Engineer: What is the target?

Analyst: A YVTN family beta-propeller repeat protein from Chryseobacterium, possibly just one domain of it. The site is mostly strands, with hydrophobic patches among charged residues.

Engineer: The target sequence is: MLQPTVPPTGVLLPNAKPHWDWVQTLVEVGKGAEGFDVSKNGKELWTARPDGHIIVVDLEKRKIKNDIDAKVLGLHRLKFTPDGKSVCIVSVKTGELLFYDAKTRKEIKKINAGQGAAMYMDEEKDRLFLACTPNNSVSVIDLSKMEVVRKLDIGGRPDGITMAVVR

The starting binder, an 82-residue minibinder, is: SAKLPKVMLLMSAEEAEEEIELDKKNLEFLRRLLKKLEEEGNEEGKEDIRILRKMIRENEAEYEYYQRELEEKKKEEEEEDS

Predicted complex (target, then binder):
């Protein structure tokens, strides 16, 4: 019996030991899942799909634990917050940034952050930097307030007025 | 501490090519923004410059990862065609 040659989109989990003999486990997470992050305790992997679904994988049991319909298309990259209690998920389609509770799996908040995918978590200052390339800006999100507090703009503003004028 | 398994996200060649193009556009933008802040040279921009450099390093690593994945898939196709 011939098997299809195109593997499904999934998370490949190799066995820890023995190295040479290991059997890999594929957990299918669905088409288009591109970004993922692992919980601080190493037990869960979270990933998101363009169709708006957030998939939580149990890394010990090697199977899907939750499938959450966020009802926001274009989900892409995601990261756990520094304290590990929330997950930030971008929509490259809507420009929204979603905050989900890592334990309850419930939405905490949705904000308009810009159409960005490249995320950098500044753990020391509890901030997220989001490169919104189509908007020629980097949004700076305060994670305790769950709000955009600054934008770094390349769009030709002559003197940095955008950031200095806000009282 | 617990030993974490190595995790890889399998994607199609088409999906990998899309990620490569996205990373490339993001890097071009971030490098332009970094250059602008460096030329301005003010003290207020020093922290932003440090962060942008870190963002660029992370995107460069991701870009290289997807390029290697795509090259490996192309090698497999060439070996099958020979």
């Amino acid at each position: 019996m011939l098997q299809p040659t195109v593997p499904p989109t999934g998370v490949l989990l190799p066995n820890a030991k023995p190295h040479w003999d290991w059997v890999q486990t594929l957990v299918e997470v669905g088409k288009g899942a591109e970004g993922f992050d692992v919980s601080k305790n190493g037990k869960e992997l979270w990933t998101a799909r363009p169709d708006g679904h957030i998939i939580v994988v149990d890394l010990e049991k090697r199977k899907i634990k939750n499938d959450i319909d966020a009802k926001v298309l274009g989900l892409h990259r995601l990261k756990f917050t520094p304290d590990g209690k929330s997950v930030c998920i971008v929509s490259v389609k809507t420009g929204e940034l979603l905050f989900y509770d890592a334990k309850t799996r419930k939405e905490i908040k949705k904000i308009n952050a810009g159409q960005g995918a490249a995320m950098y978590m500044d753990e020391e200052k509890d901030r997220l930097f989001l490169a919104c390339t189509p908007n020629n800006s980097v949004s700076v999100i305060d994670l305790s307030k769950m709000e955009v507090v600054r934008k770094l703009d390349i769009g030709g503003r002559p003197d940095g007025i955008t950031m200095a004028v806000v009282r | 501490s617990a030993k974490l398994p190595k995790v890889m996200l399998l994607m199609s060649a088409e999906e990998a090519e899309e990620e490569i193009e996205l990373d490339k556009k993001n890097l071009e933008f971030l490098r332009r923004l970094l250059k602008k802040l460096e030329e301005e040279g003010n003290e207020e921009g020093k922290e932003d410059i440090r962060i942008l450099r870190k963002m660029i390093r992370e995107n460069e690593a991701e870009y290289e990862y997807y390029q290697r994945e795509l090259e490996e898939k192309k090698k497999e196709e060439e070996e099958e065609d020979s």

How do they meet?

Analyst: A short binder strand pairs with target Gly10 and Leu12. The binder's first helix runs from target Glu34 and Arg77 past Thr133 to Ile154, and its second covers target Tyr120 and Phe129. All structures and binding effects here are computed predictions, not measurements.

Engineer: Is changing binder asparagine 26 to aspartate likely to hurt the interaction?

Analyst: No, it should help. This first-helix position keeps its hydrogen bond to target Thr133 and now packs against Ala118. A charged carboxylate may accept that bond more strongly than an amide does. This mutant becomes the reference, the design to beat.

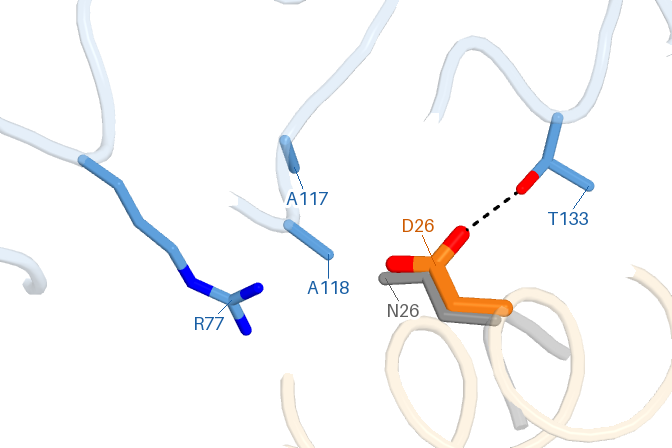
Binder asparagine 26 to aspartate near target Arg77, Ala117, Ala118 and Thr133, with the old side chain gray, the new one orange and target residues blue. Throughout, dashed lines are the polar contacts of just the one model drawn; the discussion ignores those that don't recur across predictions.

Engineer: What happens when the binder carries glutamate 64 to arginine?

Analyst: Binding probably stays level. Neither side chain makes lasting contact with the target from this second-helix position, which may be why reversing the charge matters little. The reference stands.

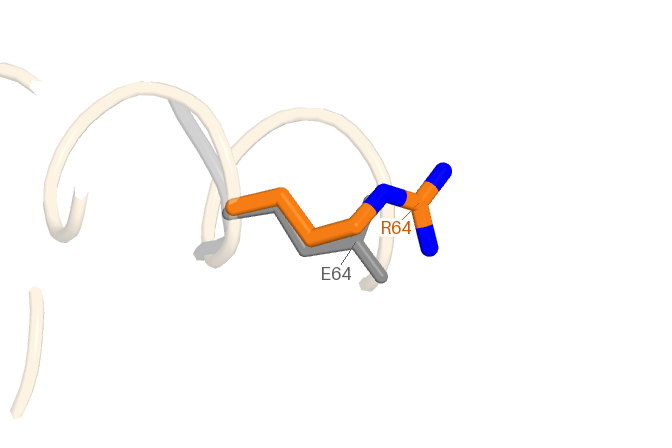
Binder glutamate 64 to arginine, with no target residue close enough to draw.

Engineer: Explain what leucine 22 to proline, phenylalanine 29 to asparagine and lysine 36 to arginine do together.

Analyst: They severely impair predicted binding and are dropped. All lie in the first helix, and the binder shifts. Pro22 only grazes target Ala117, where leucine packs. Phe29 spans target Thr133, Asn136, Ser137, Val138 and Ile154, whereas Asn29 holds just Thr133. Arg36 lacks lysine's hydrogen bonds to the backbone of target Asp153 and Ile154. Proline may distort the helix and asparagine may leave hydrophobic surface uncovered, but the blame cannot be divided.

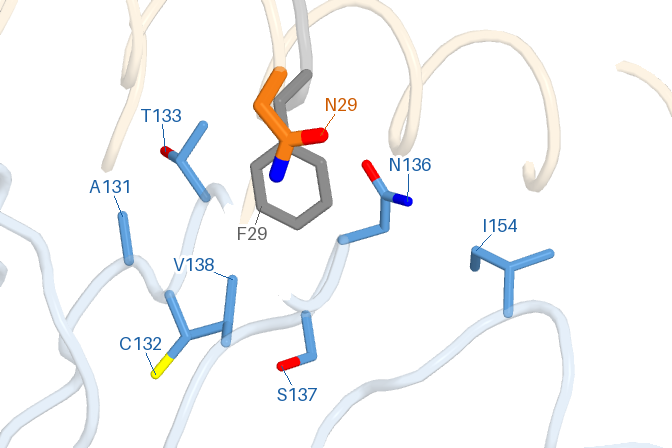
Binder phenylalanine 29 to asparagine, near target Thr133, Asn136, Val138 and Ile154.

Engineer: Does lysine 25 to glycine leave binding intact?

Analyst: Yes, essentially untouched in the prediction. Both residues only brush target Thr133 from the first helix, so there seems little to lose, although binder Leu33 slips off target Leu152. The reference is unchanged.

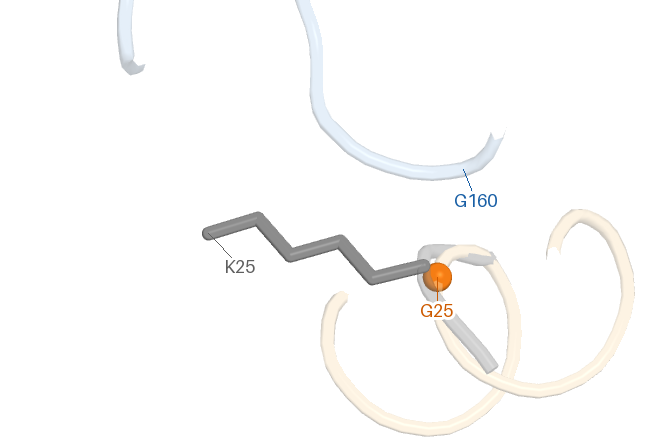
Binder lysine 25 to glycine, with target Gly160.

Engineer: Do glutamate 47 to aspartate, lysine 54 to isoleucine and asparagine 59 to leucine reduce binding?

Analyst: No, they are predicted to increase it. In the second helix, the shorter Asp47 keeps the salt bridges to target Lys125 and Arg127 while escaping the nearby negative charge of Asp122. Ile54 packs on target Tyr120, as lysine does, but without a charge. Leu59 rests against target Ala118, which asparagine hardly reaches. Less repulsion and more hydrophobic contact could both contribute, even though binder Arg50 now approaches target Arg127. No substitution can be credited alone, and all three join Asp26 in the new reference.

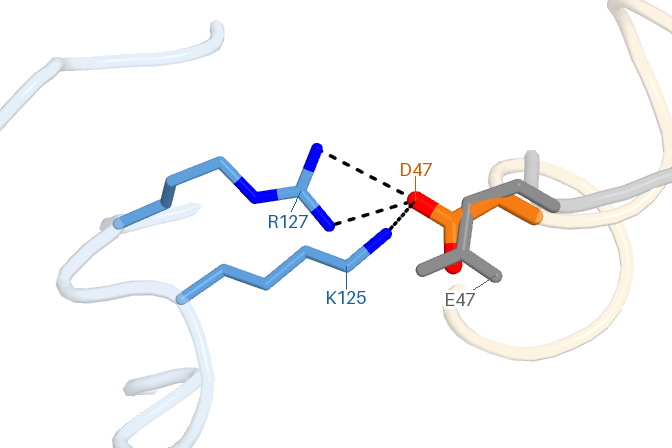
Binder glutamate 47 to aspartate, with target Lys125 and Arg127.

Engineer: Is glutamate 15 to glutamine bad news for binding?

Analyst: No, the prediction is neutral. The binder shifts, but this first-helix residue still hydrogen-bonds to the backbone of target Gly32 and now packs there too. The charge appears dispensable. The reference keeps glutamate.

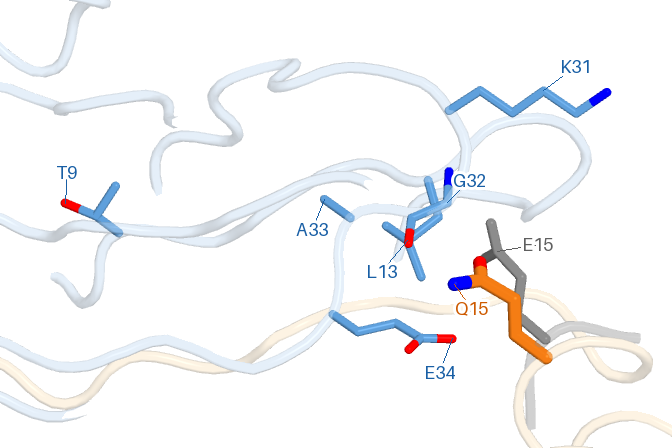
Binder glutamate 15 to glutamine, near target Lys31, Gly32, Ala33 and Glu34.

Engineer: Are lysine 6 to leucine, glutamate 15 to isoleucine and phenylalanine 29 to leucine likely to hurt?

Analyst: Yes, together they likely do, and none is kept. Position 6, in the binder's opening loop, touches the target only lightly either way. Ile15 cannot make the side-chain hydrogen bond to target Gly32, and Leu29 keeps most of phenylalanine's contacts but loses Val138. The binder also moves, so the cause is uncertain.

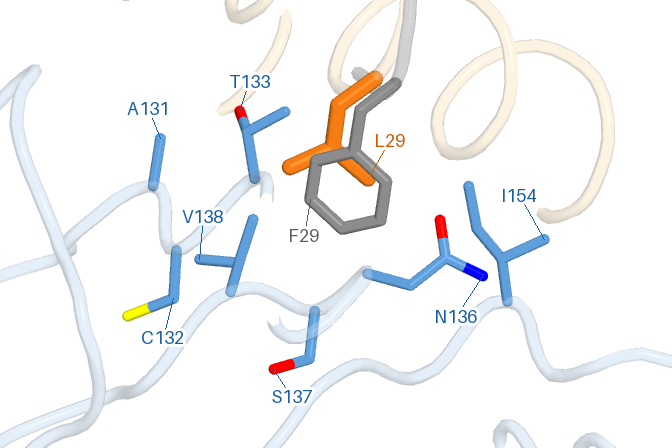
Binder phenylalanine 29 to leucine, near target Thr133, Asn136, Ser137, Val138 and Ile154.

Engineer: What happens with arginine 32 to lysine, glutamate 44 to arginine and leucine 52 to glutamine?

Analyst: Binding probably stays level, despite a shift in position. Lys32, in the first helix, loosens arginine's packing on target Ile154. In the second, position 44 stays clear of the target and position 52 only skims Val138 and its surroundings. These look like peripheral positions, and the reference stands.

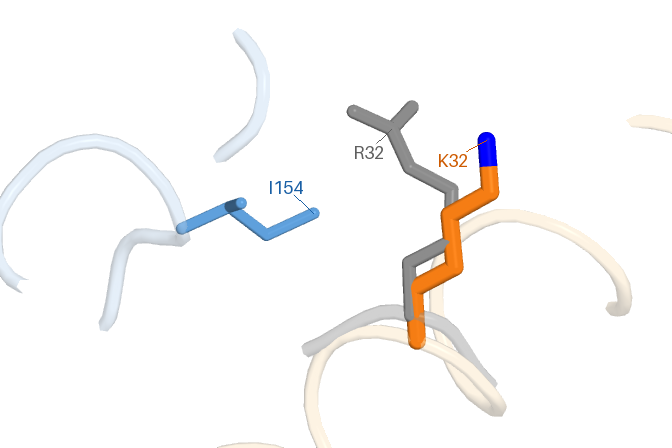
Binder arginine 32 to lysine, with target Ile154.

Engineer: Explain the effect of glutamate 19 to lysine, aspartate 47 to asparagine and leucine 59 to alanine.

Analyst: They leave predicted binding about unchanged, so the reference stays. Lys19, in the first helix, gives up a hydrogen bond to target His76 and turns a salt bridge with Arg77 into repulsion. Asn47 loses its salt bridges, and Ala59 no longer reaches target Ala118. However, the clash of charges with target Glu34 eases, and as the binder shifts, its Arg50 pairs with target Asp122 and Glu124. That may compensate, though the contacts do not fully explain the tolerance.

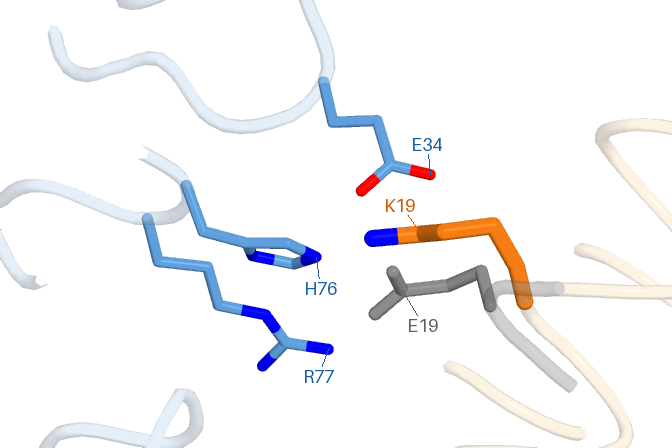
Binder glutamate 19 to lysine, with target Glu34, His76 and Arg77.

Engineer: Does leucine 33 to histidine leave binding intact?

Analyst: No, predicted binding falls sharply. From the first helix, Leu33 nestles against target Val138, Leu152, Asp153 and Ile154. Histidine retains only Ile154, and the binder is displaced. A flat, polar ring presumably fits this largely hydrophobic patch poorly. The reference keeps leucine.

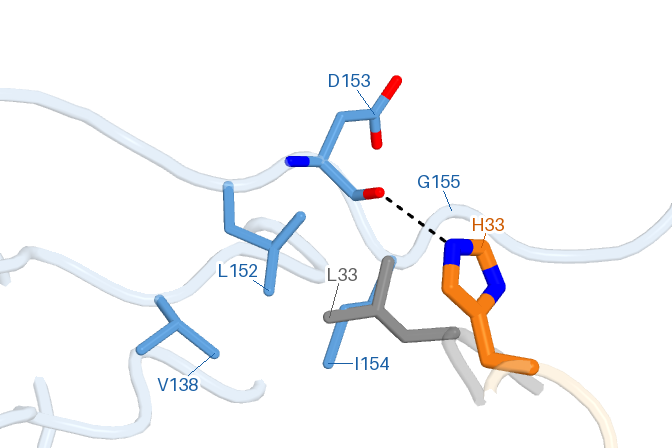
Binder leucine 33 to histidine, near target Val138, Leu152, Asp153 and Ile154.

Engineer: Does phenylalanine 29 to leucine, on its own, reduce binding?

Analyst: No, binding is expected to hold. Leucine gives up target Ser137 and Val138 but packs on Ala131, Thr133, Asn136 and Ile154, so an aromatic ring seems unnecessary. The earlier loss with Leu29 therefore probably involves Leu6, Ile15 or the combination. Phe29 remains in the reference.

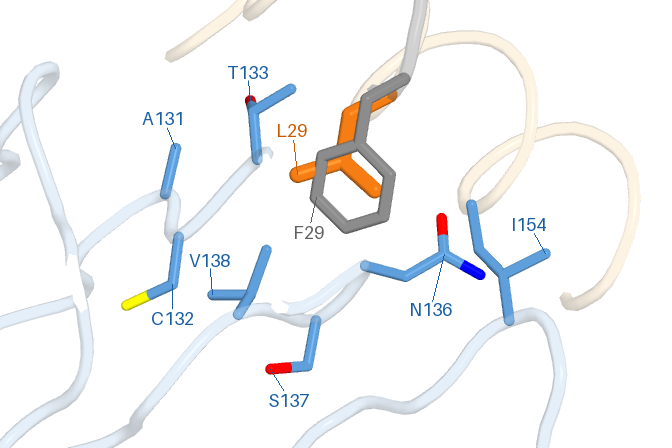
Binder phenylalanine 29 to leucine, near target Ala131, Thr133, Asn136 and Ile154.

Engineer: Is leucine 37 to tyrosine bad news?

Analyst: No, it is predicted to be neutral. Tyrosine reaches from the first helix to target Leu152, where leucine has no lasting contact. Extra packing at the edge apparently adds little, and it is not adopted.

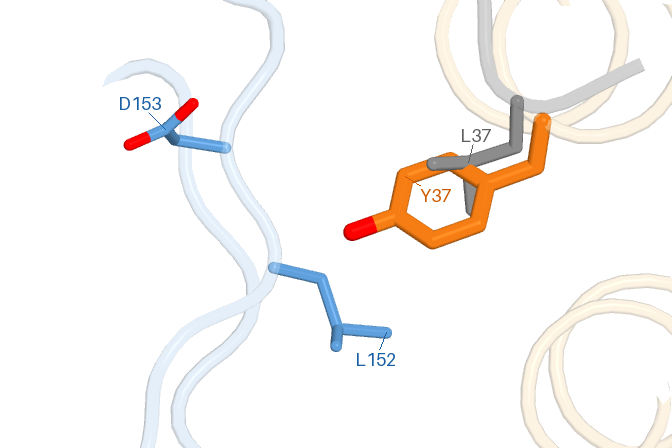
Binder leucine 37 to tyrosine, with target Leu152 and Asp153.

Engineer: Are phenylalanine 29 to valine, arginine 32 to histidine and leucine 59 to phenylalanine likely to hurt?

Analyst: Yes, they likely do, and the reference stays. The binder shifts, and Val29 holds only target Thr133 and Asn136. His32 still packs on target Ile154, while Phe59 adds Arg77 to its Ala118 contact. Valine may be too short to do what phenylalanine or leucine does, but its effect is not isolated.

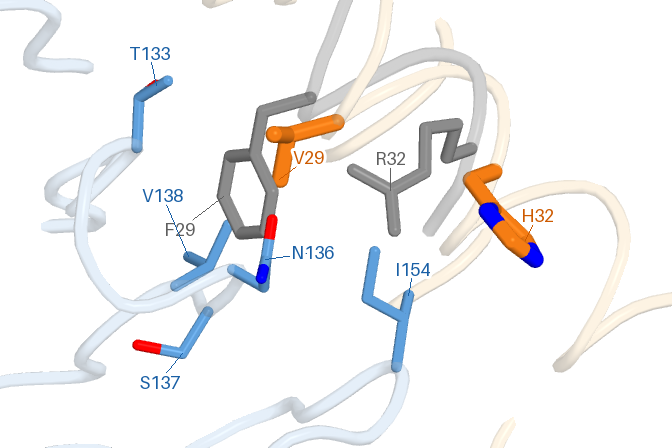
Binder phenylalanine 29 to valine and arginine 32 to histidine, near target Thr133, Asn136, Val138 and Ile154.

Engineer: What happens with valine 7 to phenylalanine?

Analyst: Binding probably stays level. This loop residue already packs on target Leu13, Phe36 and Leu45, and the ring extends to Pro14, Val38 and Leu59. The patch seems to accept more bulk without rewarding it, so valine stays.

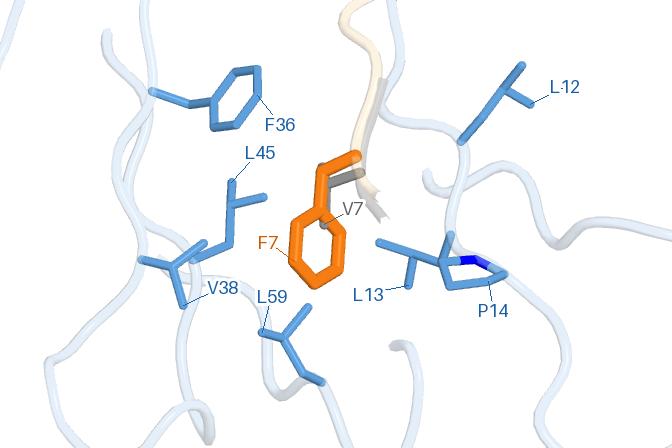
Binder valine 7 to phenylalanine, near target Leu13, Pro14, Phe36, Val38, Leu45 and Leu59.

Engineer: Explain what methionine 8 to leucine does.

Analyst: It leaves predicted binding much the same. The binder shifts, and this strand residue trades its backbone hydrogen bond with target Leu12 for glancing contact with Pro8 and Leu12. The contacts do not show why that costs so little. The reference keeps methionine.

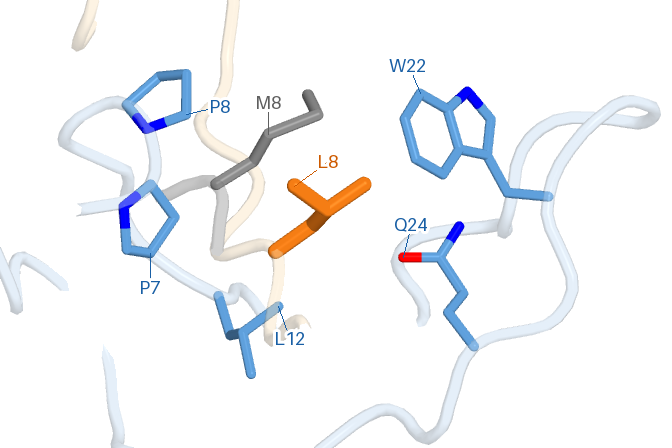
Binder methionine 8 to leucine, near target Pro7, Pro8 and Leu12.

Engineer: Which design comes out best overall?

Analyst: The one with Asp26, Asp47, Ile54 and Leu59. It is predicted to bind better than the start, through a confidently modelled interface. Its sequence is: SAKLPKVMLLMSAEEAEEEIELDKKDLEFLRRLLKKLEEEGNEEGKDDIRILRIMIRELEAEYEYYQRELEEKKKEEEEEDS

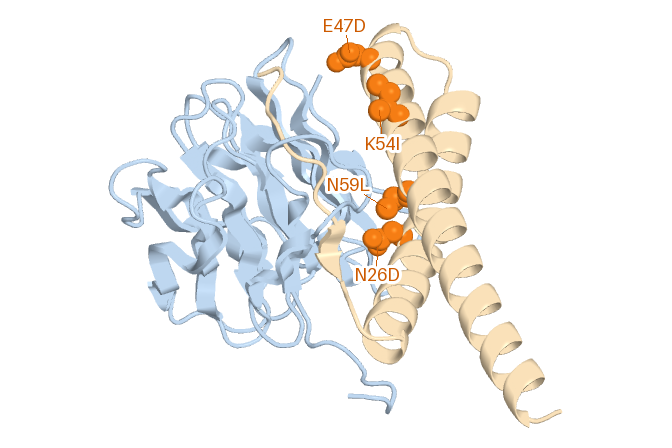
The final complex, with the target pale blue, the binder pale orange and the side chains that differ from the start as orange spheres.

Engineer: What does this target want from a binder?

Analyst: The predictions favor leucine at binder position 33, against target Val138, Leu152 and Ile154, and phenylalanine or leucine at 29. They prefer aspartate to asparagine at 26, beside target Thr133. In the second helix they favor Asp47 near target Lys125 and Arg127, Ile54 on Tyr120 and Leu59 on Ala118, though only as a set.

The modelled interface also includes the paired strand, a hydrophobic residue at binder position 7, binder Ile51 and Met55 over target Tyr120 and Phe129, and acidic side chains around target Arg77. Added bulk at 7 or 37 brings no predicted gain. The clearest thing to avoid is histidine at 33. Proline at 22, asparagine or valine at 29, and Leu6 with Ile15 are also suspect, but each appears only alongside other substitutions.